Designing a minibinder against the endoribonuclease YbeY

The starting design was an 87-residue helical minibinder, with its third and fifth helices resting against the endoribonuclease YbeY from a Paceibacterota bacterium.

Target sequence: MLRPDTISIINQTKGKLPRLPFANIKDKILGKKYELSIVFLEDKEIKKINKKYRGKNKPTNVLSFSLAENSGEILLAPDVIKKEAPKFGMNIKNFTGFLIIHGMLHLLGFDHGSTMEAKEEKWKKYFHIK

Starting design: MREITYEELVEILKEALEEVEKGNTKEAVEKAIEKLEGFEGQPVFFLKTVLRKFADDPEKLKEFLKEAIEGKDIEEVLDVLRDFALQ

This is the structural model for those sequences.
Amino acid sequence: MLRPDTISIINQTKGKLPRLPFANIKDKILGKKYELSIVFLEDKEIKKINKKYRGKNKPTNVLSFSLAENSGEILLAPDVIKKEAPKFGMNIKNFTGFLIIHGMLHLLGFDHGSTMEAKEEKWKKYFHIK
Amino acid sequence: MREITYEELVEILKEALEEVEKGNTKEAVEKAIEKLEGFEGQPVFFLKTVLRKFADDPEKLKEFLKEAIEGKDIEEVLDVLRDFALQ
């Protein structure tokens, strides 16, 4: 029996998306009823959004926006991710998976700190993201 | 499911505004969300979110709908959708 889709994944770049279990990650971290939009954007598009809503005139690897109690958006910039992944000792797929987990924890209301880092390590291990 | 066109999106917005202006805000939101069920894409996702967020605020919903209808393409409508979703 089909259930309504609660995740939307949109690629607005020319590259291929990494093969990650986006729906499973969303369901485990945010819950099955949470409605999530994941959008992969070109650097210039995420830079415009970062400037408008965060006041930062630069591209970034991930932005997350809580839209309502059970609804949110995660924006990712694959070209920034590609450049930054080696700095974290991760390949592009694993770094993308980490950033999605990171974005989801922000949607749950966590801020950077030891509690968030512990949850990030838990979910990285659960989804085999090295 | 298929992606919504600009014309389809604006038609749903205009119909919703008509109903909200008549005072039927809750029903306007429910009807608009039902019309969106056959469509997919970022504008559909954001519109459902904004409609639910302001379902109990007719004045804010009217403000949103009037601004969204003025968008000249999907991207301009989406900009308005995100602005209101983040309020």

The binder's third helix lay across the target's strands, with Gln42, Phe45, Phe46, Thr49 and Arg52 facing them. From its fifth helix, Arg82, Asp83 and Leu86 gathered around the target's helical Tyr53. All structures and outcomes here are computed predictions, untested by experiment.

The first design combined Phe45Tyr, Arg52Lys and Leu86Glu. Phe45 had packed against the target's Glu35, Leu36, Ser37 and Leu67, Arg52 had paired with Glu35, and Leu86 had touched Tyr53, Phe65 and Leu67. The combination was predicted to impair binding, and no reliable pose emerged. A charge in Leu86's hydrophobic setting may have been costly, but the mutations could not be judged separately.

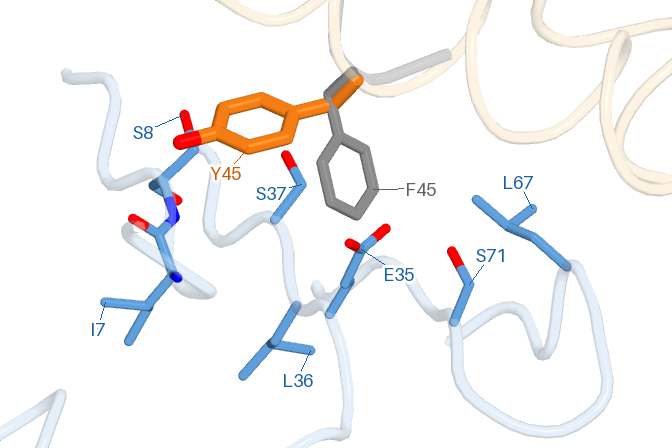
Phe45Tyr laid onto the earlier pose near the target's Glu35, Leu36, Ser37 and Leu67, with the old side chain gray, the new one orange and target residues blue. Only one of the repeated predictions is pictured each time, with dashes for its possible hydrogen bonds; the text counts only contacts that most of the models share.

Next came Gln42Glu. The glutamine had rested on the target's Ile10 and Val39 and hydrogen-bonded to Gln12 and Glu73. This design was inferior by the score, and its placement was uncertain. Glutamate cannot normally donate a hydrogen bond, and it probably repelled Glu73.

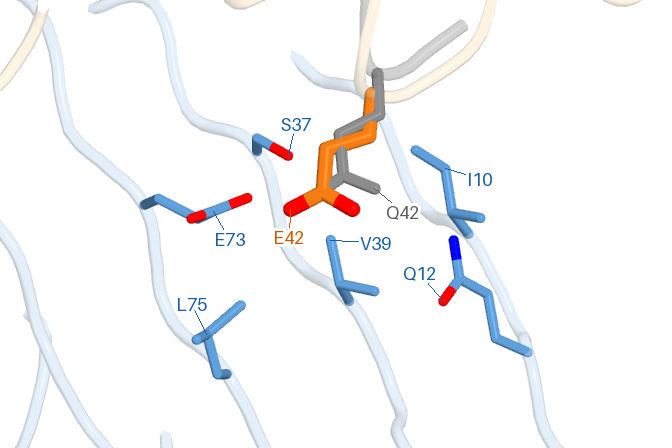
Gln42Glu with the target's Ile10, Gln12, Val39 and Glu73.

Gln42Leu put a hydrocarbon into the same mix of nonpolar and polar contacts. It was predicted to bind more weakly, without a dependable pose. Leucine might suit the target's Ile10 and Val39, but it had nothing to offer Gln12 or Glu73.

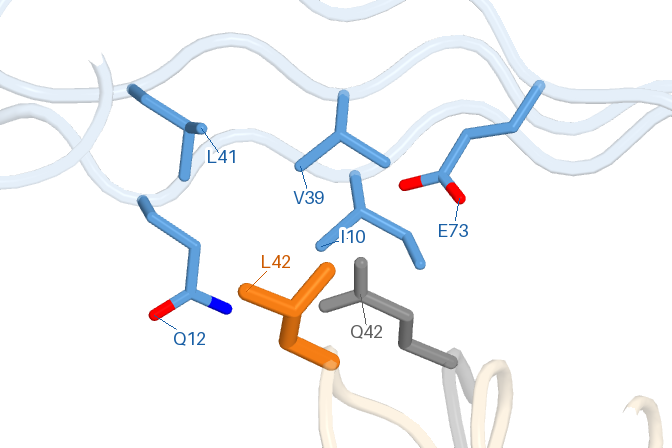
Gln42Leu with the target's Ile10, Gln12, Val39 and Glu73.

Asp79Glu lengthened a fifth-helix residue that had only grazed the target's Tyr53. Predicted binding was essentially unchanged, so the starting sequence remained the working design. The glutamate formed a salt bridge with the target's Lys52, but the binder's Glu75 came near the target's Glu45, perhaps offsetting the gain.

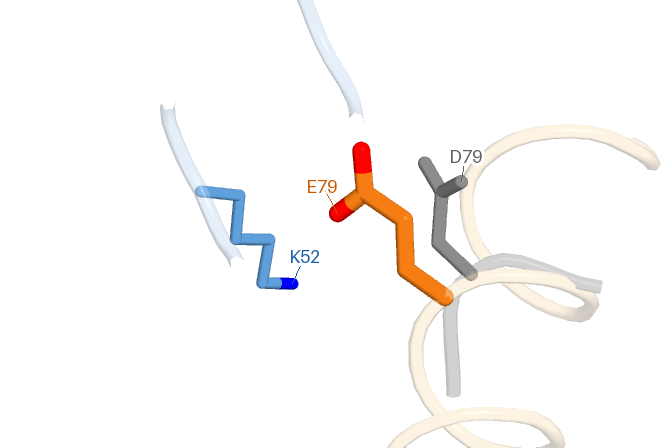
Asp79Glu with the target's Lys52.

Arg52Lys then returned alongside Ala55Ile and Val77Ile. Arg52 had formed a salt bridge with the target's Glu35, while loop residue Ala55 and fifth-helix Val77 had no lasting target contact. Together they were predicted to improve binding, and this became the working design. Lysine kept the bridge, neither isoleucine engaged the target, and the binder's Glu75 approached the like-charged Glu45 of the target. These contacts did not explain the gain, and no one mutation could be credited.

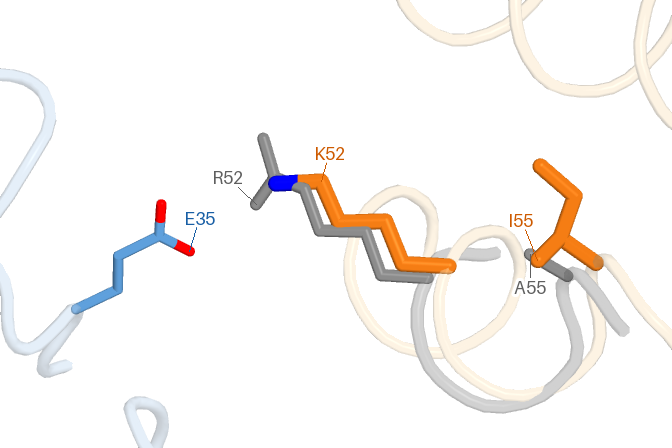
Arg52Lys and Ala55Ile with the target's Glu35.

On this background, Gln42Glu again replaced the amide bonded to the target's Gln12 and Glu73. The change was expected to reduce affinity and gave no trustworthy pose, consistent with repulsion between neighboring acids.

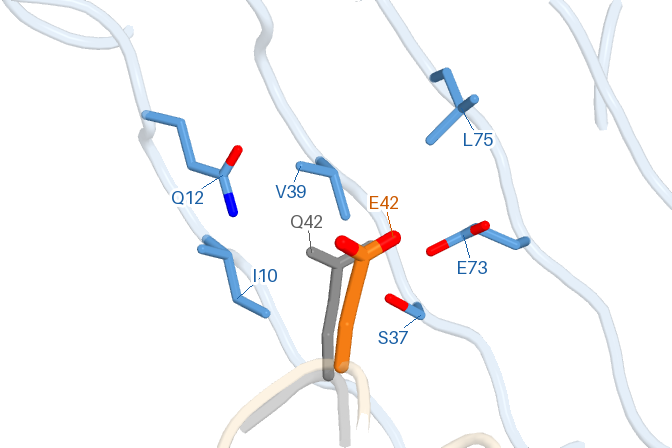
Gln42Glu with the target's Ile10, Gln12, Val39 and Glu73.

Lys53Leu altered a third-helix lysine that only brushed the target's Leu67. The design was predicted to bind far more weakly and could not be placed reliably. So light a contact hardly explained this, although the lysine may have supplied a polar interaction that leucine could not.

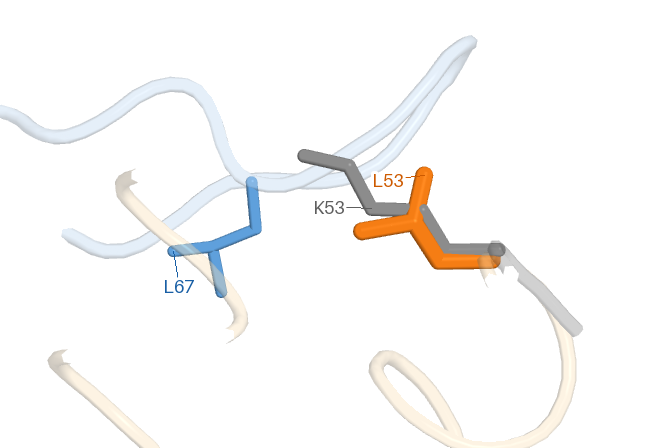
Lys53Leu with the target's Leu67.

Phe46Arg exchanged a third-helix ring, packed against the target's Leu67 and Glu73, for a positive charge. By the score this design was inferior, and its pose was unresolved. Any attraction to Glu73 apparently failed to make up for hydrophobic packing against Leu67.

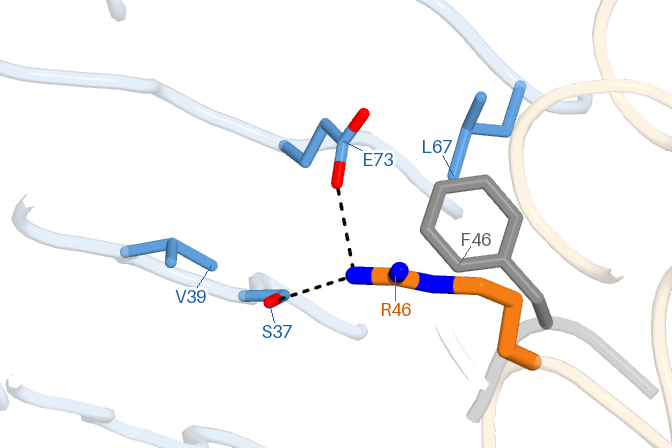
Phe46Arg with the target's Ser37, Val39, Leu67 and Glu73.

Gln42Thr shortened the side chain that spanned the target's Ile10, Gln12, Val39 and Glu73. It was predicted to impair binding severely, leaving no credible pose. Threonine is polar, but it probably lacked the reach, and its branched shape is less favorable in a helix.

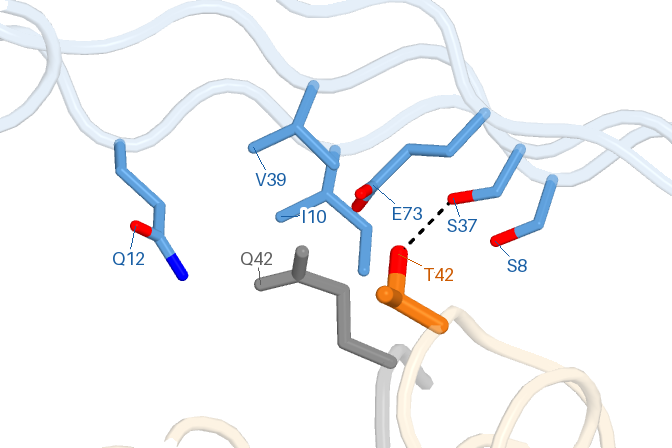
Gln42Thr with the target's Ile10, Gln12, Val39 and Glu73.

Phe64Leu lay in the fourth helix, where the phenylalanine had no sustained contact with the target. This mutation was expected to enhance affinity and was carried forward. The leucine also stayed clear of the target, but the binder's Glu75 gained a salt bridge to the target's Lys48. Repacking within the binder may have adjusted its fifth helix.

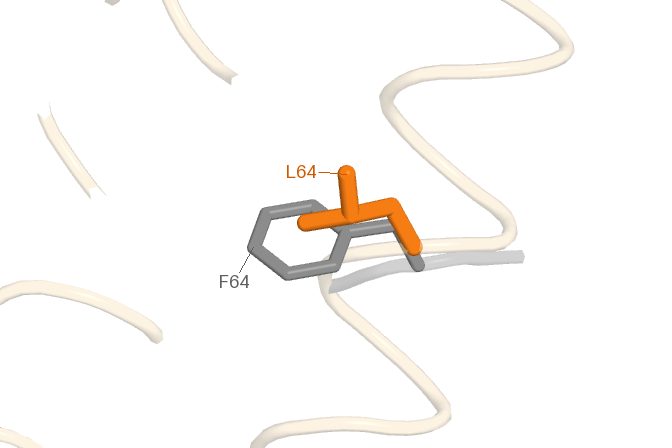
Phe64Leu, with no target residue near enough to be drawn.

Leu78Lys placed a charge at a fifth-helix position that had not steadily touched the target. The model predicted weaker binding. The lysine just reached the target's Gln12, while the binder's Gln42 traded its hydrogen bond with Gln12 for one with Ser37, and its Thr49 packed against Leu67. The binder's Glu75 moved away from both Glu45 and Lys48 on the target, losing its salt bridge. The leucine may have helped hold the helices in position.

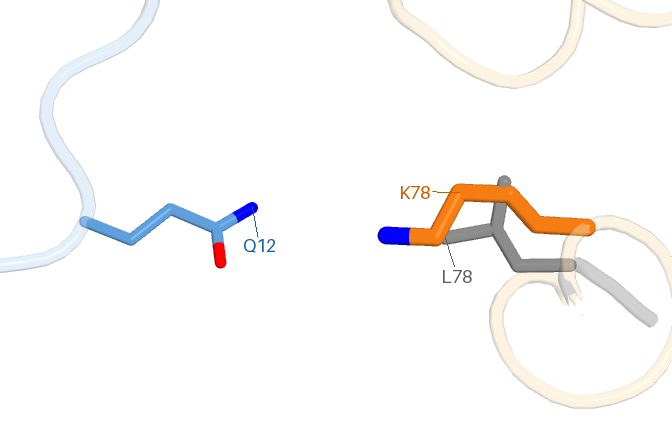
Leu78Lys with the target's Gln12.

Leu81His changed another fifth-helix leucine without a regular partner on the target. This design was far inferior by the score and had no settled pose. Interface contacts offered no explanation, though a polar ring could have disturbed the binder's own packing.

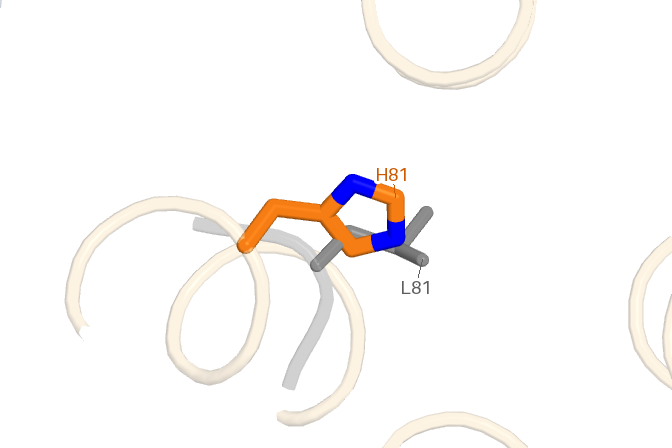
Leu81His, with no target residue within drawing range.

Gly41Ala, Phe45Ser and Arg82Gln were tried together. The loop glycine had skimmed the target's Ile10, Phe45 had covered Glu35, Leu36, Ser37 and Leu67, and Arg82 had leaned on Tyr53 while pairing with Glu73. The set was expected to reduce affinity sharply, and no convincing pose was found. Losing a broad ring and a bridging charge seemed a likely cause, but their shares were unknown.

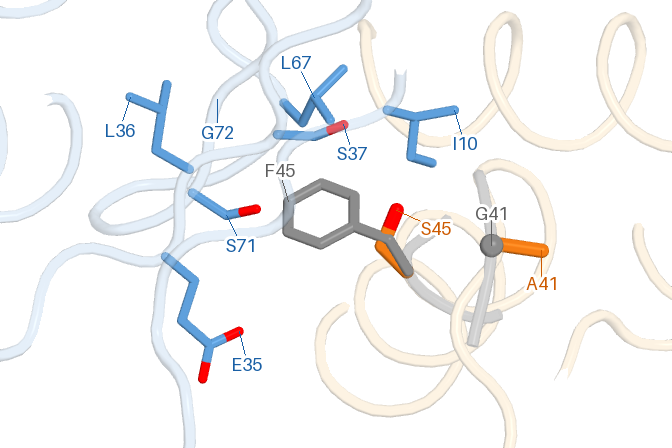
Phe45Ser and Gly41Ala laid onto the earlier pose near the target's Ile10, Glu35, Leu36, Ser37 and Leu67.

Gln42Glu was tested in the current working design, where the glutamine still bonded to the target's Gln12 and Glu73. Once more it was predicted to impair binding. This time a pose was available, with the glutamate against the target's Val39 and Glu73, and the binder's Ala85 no longer on Leu67. The closeness of the two acids supported the idea of repulsion.

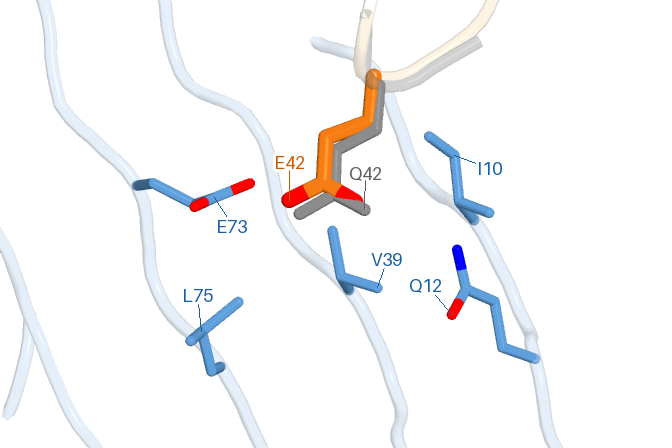
Gln42Glu with the target's Gln12, Val39 and Glu73.

Phe46Leu put a smaller hydrophobic side chain where the ring had touched the target's Leu67 and Glu73. It was predicted to bind much more tightly and became the working design. The leucine kept only the Leu67 contact, while the binder's Thr49 packed against Leu67 and its Arg82 against Phe65. Removing bulk probably let both helices settle better, even though the binder's Gln42 lost its hydrogen bonds to Gln12 and Glu73. Those bonds were evidently not the whole reason glutamine suited that position.

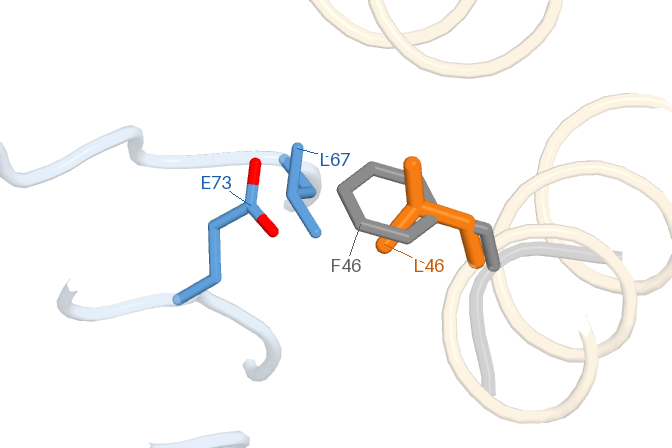
Phe46Leu with the target's Leu67 and Glu73.

Leu13Met changed a first-helix residue with no persistent target contact. The score was about level, and the mutation was not kept. Methionine made no steady contact either, as might be expected of a conservative exchange away from the interface.

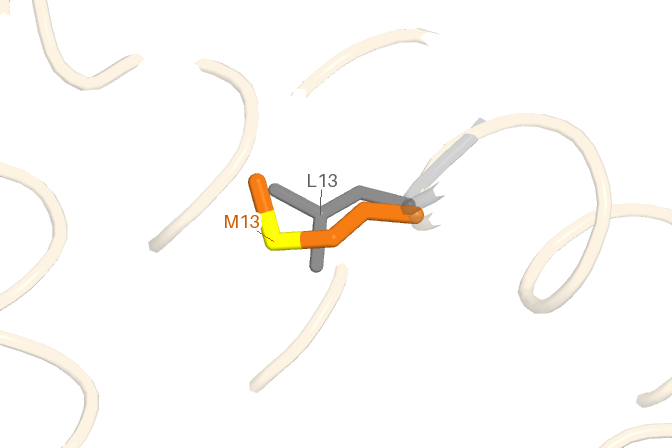
Leu13Met, with no target residue close enough to appear.

Leu81His was then repeated, with the leucine still lacking a stable target contact. It was predicted to impair binding greatly, again without a reliable pose. The repetition strengthened the suspicion that this leucine supported the binder's fold.

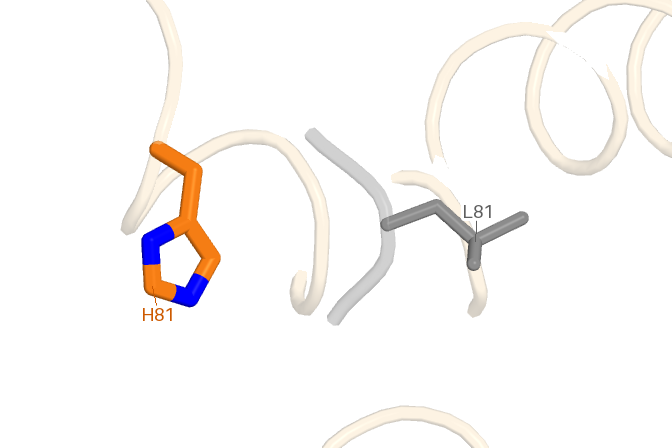
Leu81His laid onto the earlier pose, with no target residue near enough to be drawn.

Gly71Ala added a methyl group to a binder loop that did not engage the target. Expected affinity hardly moved, and the working design stood. The alanine found no partner on the target, and the loop seemed to tolerate it.

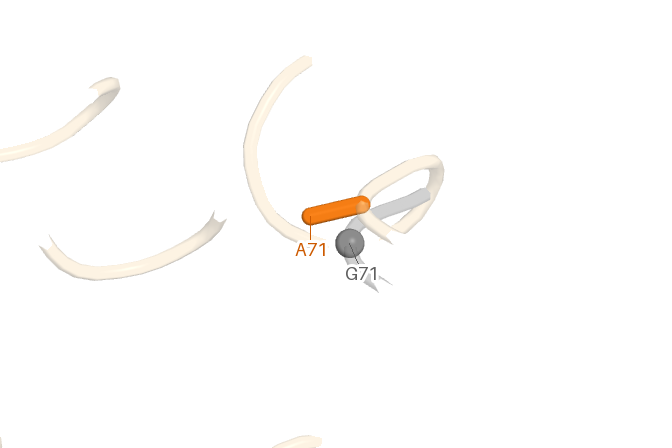
Gly71Ala, with no target residue in range.

Leu46Arg replaced the leucine resting on the target's Leu67. This design was predicted to bind far more weakly. The arginine formed a salt bridge with the target's Glu73, and the binder's Gln42 gained packing against Ile10. However, both position 46 and the binder's Phe45 lost contact with Leu67, and its Glu75 lost the bridge to Lys48. The new ion pair appeared to be poor compensation for that hydrophobic packing.

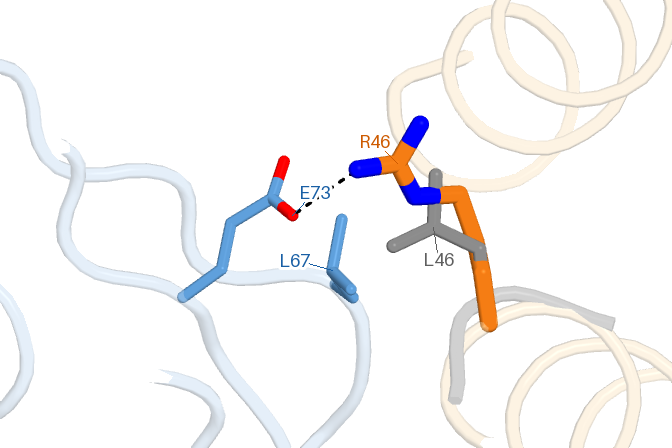
Leu46Arg with the target's Leu67 and Glu73.

The best design overall therefore carried Phe46Leu, Arg52Lys, Ala55Ile, Phe64Leu and Val77Ile. It was far superior to the start by the score, and its interface was predicted with confidence.

Final design: MREITYEELVEILKEALEEVEKGNTKEAVEKAIEKLEGFEGQPVFLLKTVLKKFIDDPEKLKELLKEAIEGKDIEEILDVLRDFALQ

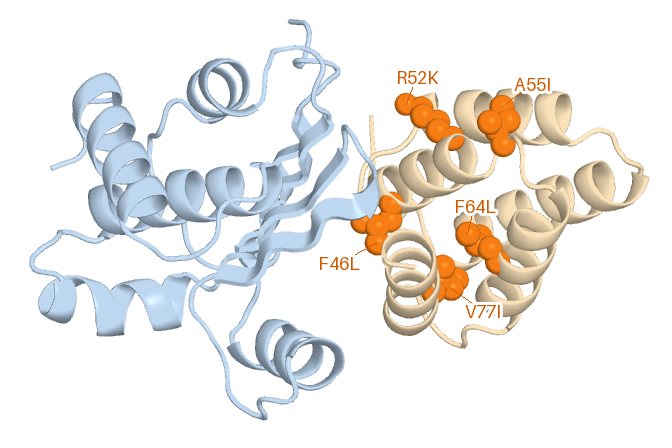
The whole final complex, with the target pale blue, the binder pale orange and side chains that differ from the start as orange spheres.

For this target, the predictions favored a largely hydrophobic cover over Leu67, supplied by the binder's Phe45, Leu46, Thr49 and Ala85, with Leu86 against the target's Tyr53 and Phe65. Position 46 did best with leucine, ahead of phenylalanine, and poorly with arginine. Position 42, beside the target's Val39, preferred glutamine to glutamate, leucine or threonine. Phe45, Arg82 and Leu86 were changed only in combinations, so their individual importance remained uncertain.

Around that center, the favored design matched charges: binder Lys52 with target Glu35, binder Arg82 with target Glu73, binder Asp83 with target Lys52, and binder Glu75 with target Lys48. The binder's Lys53 hydrogen-bonded to the backbone of Leu67, a possible reason to keep it polar. Away from the contact surface, the predictions favored leucine at binder positions 64, 78 and 81. They argued against placing an acid beside the target's Glu73, putting polar residues at 78 or 81, or giving up packing on Leu67 for an extra salt bridge.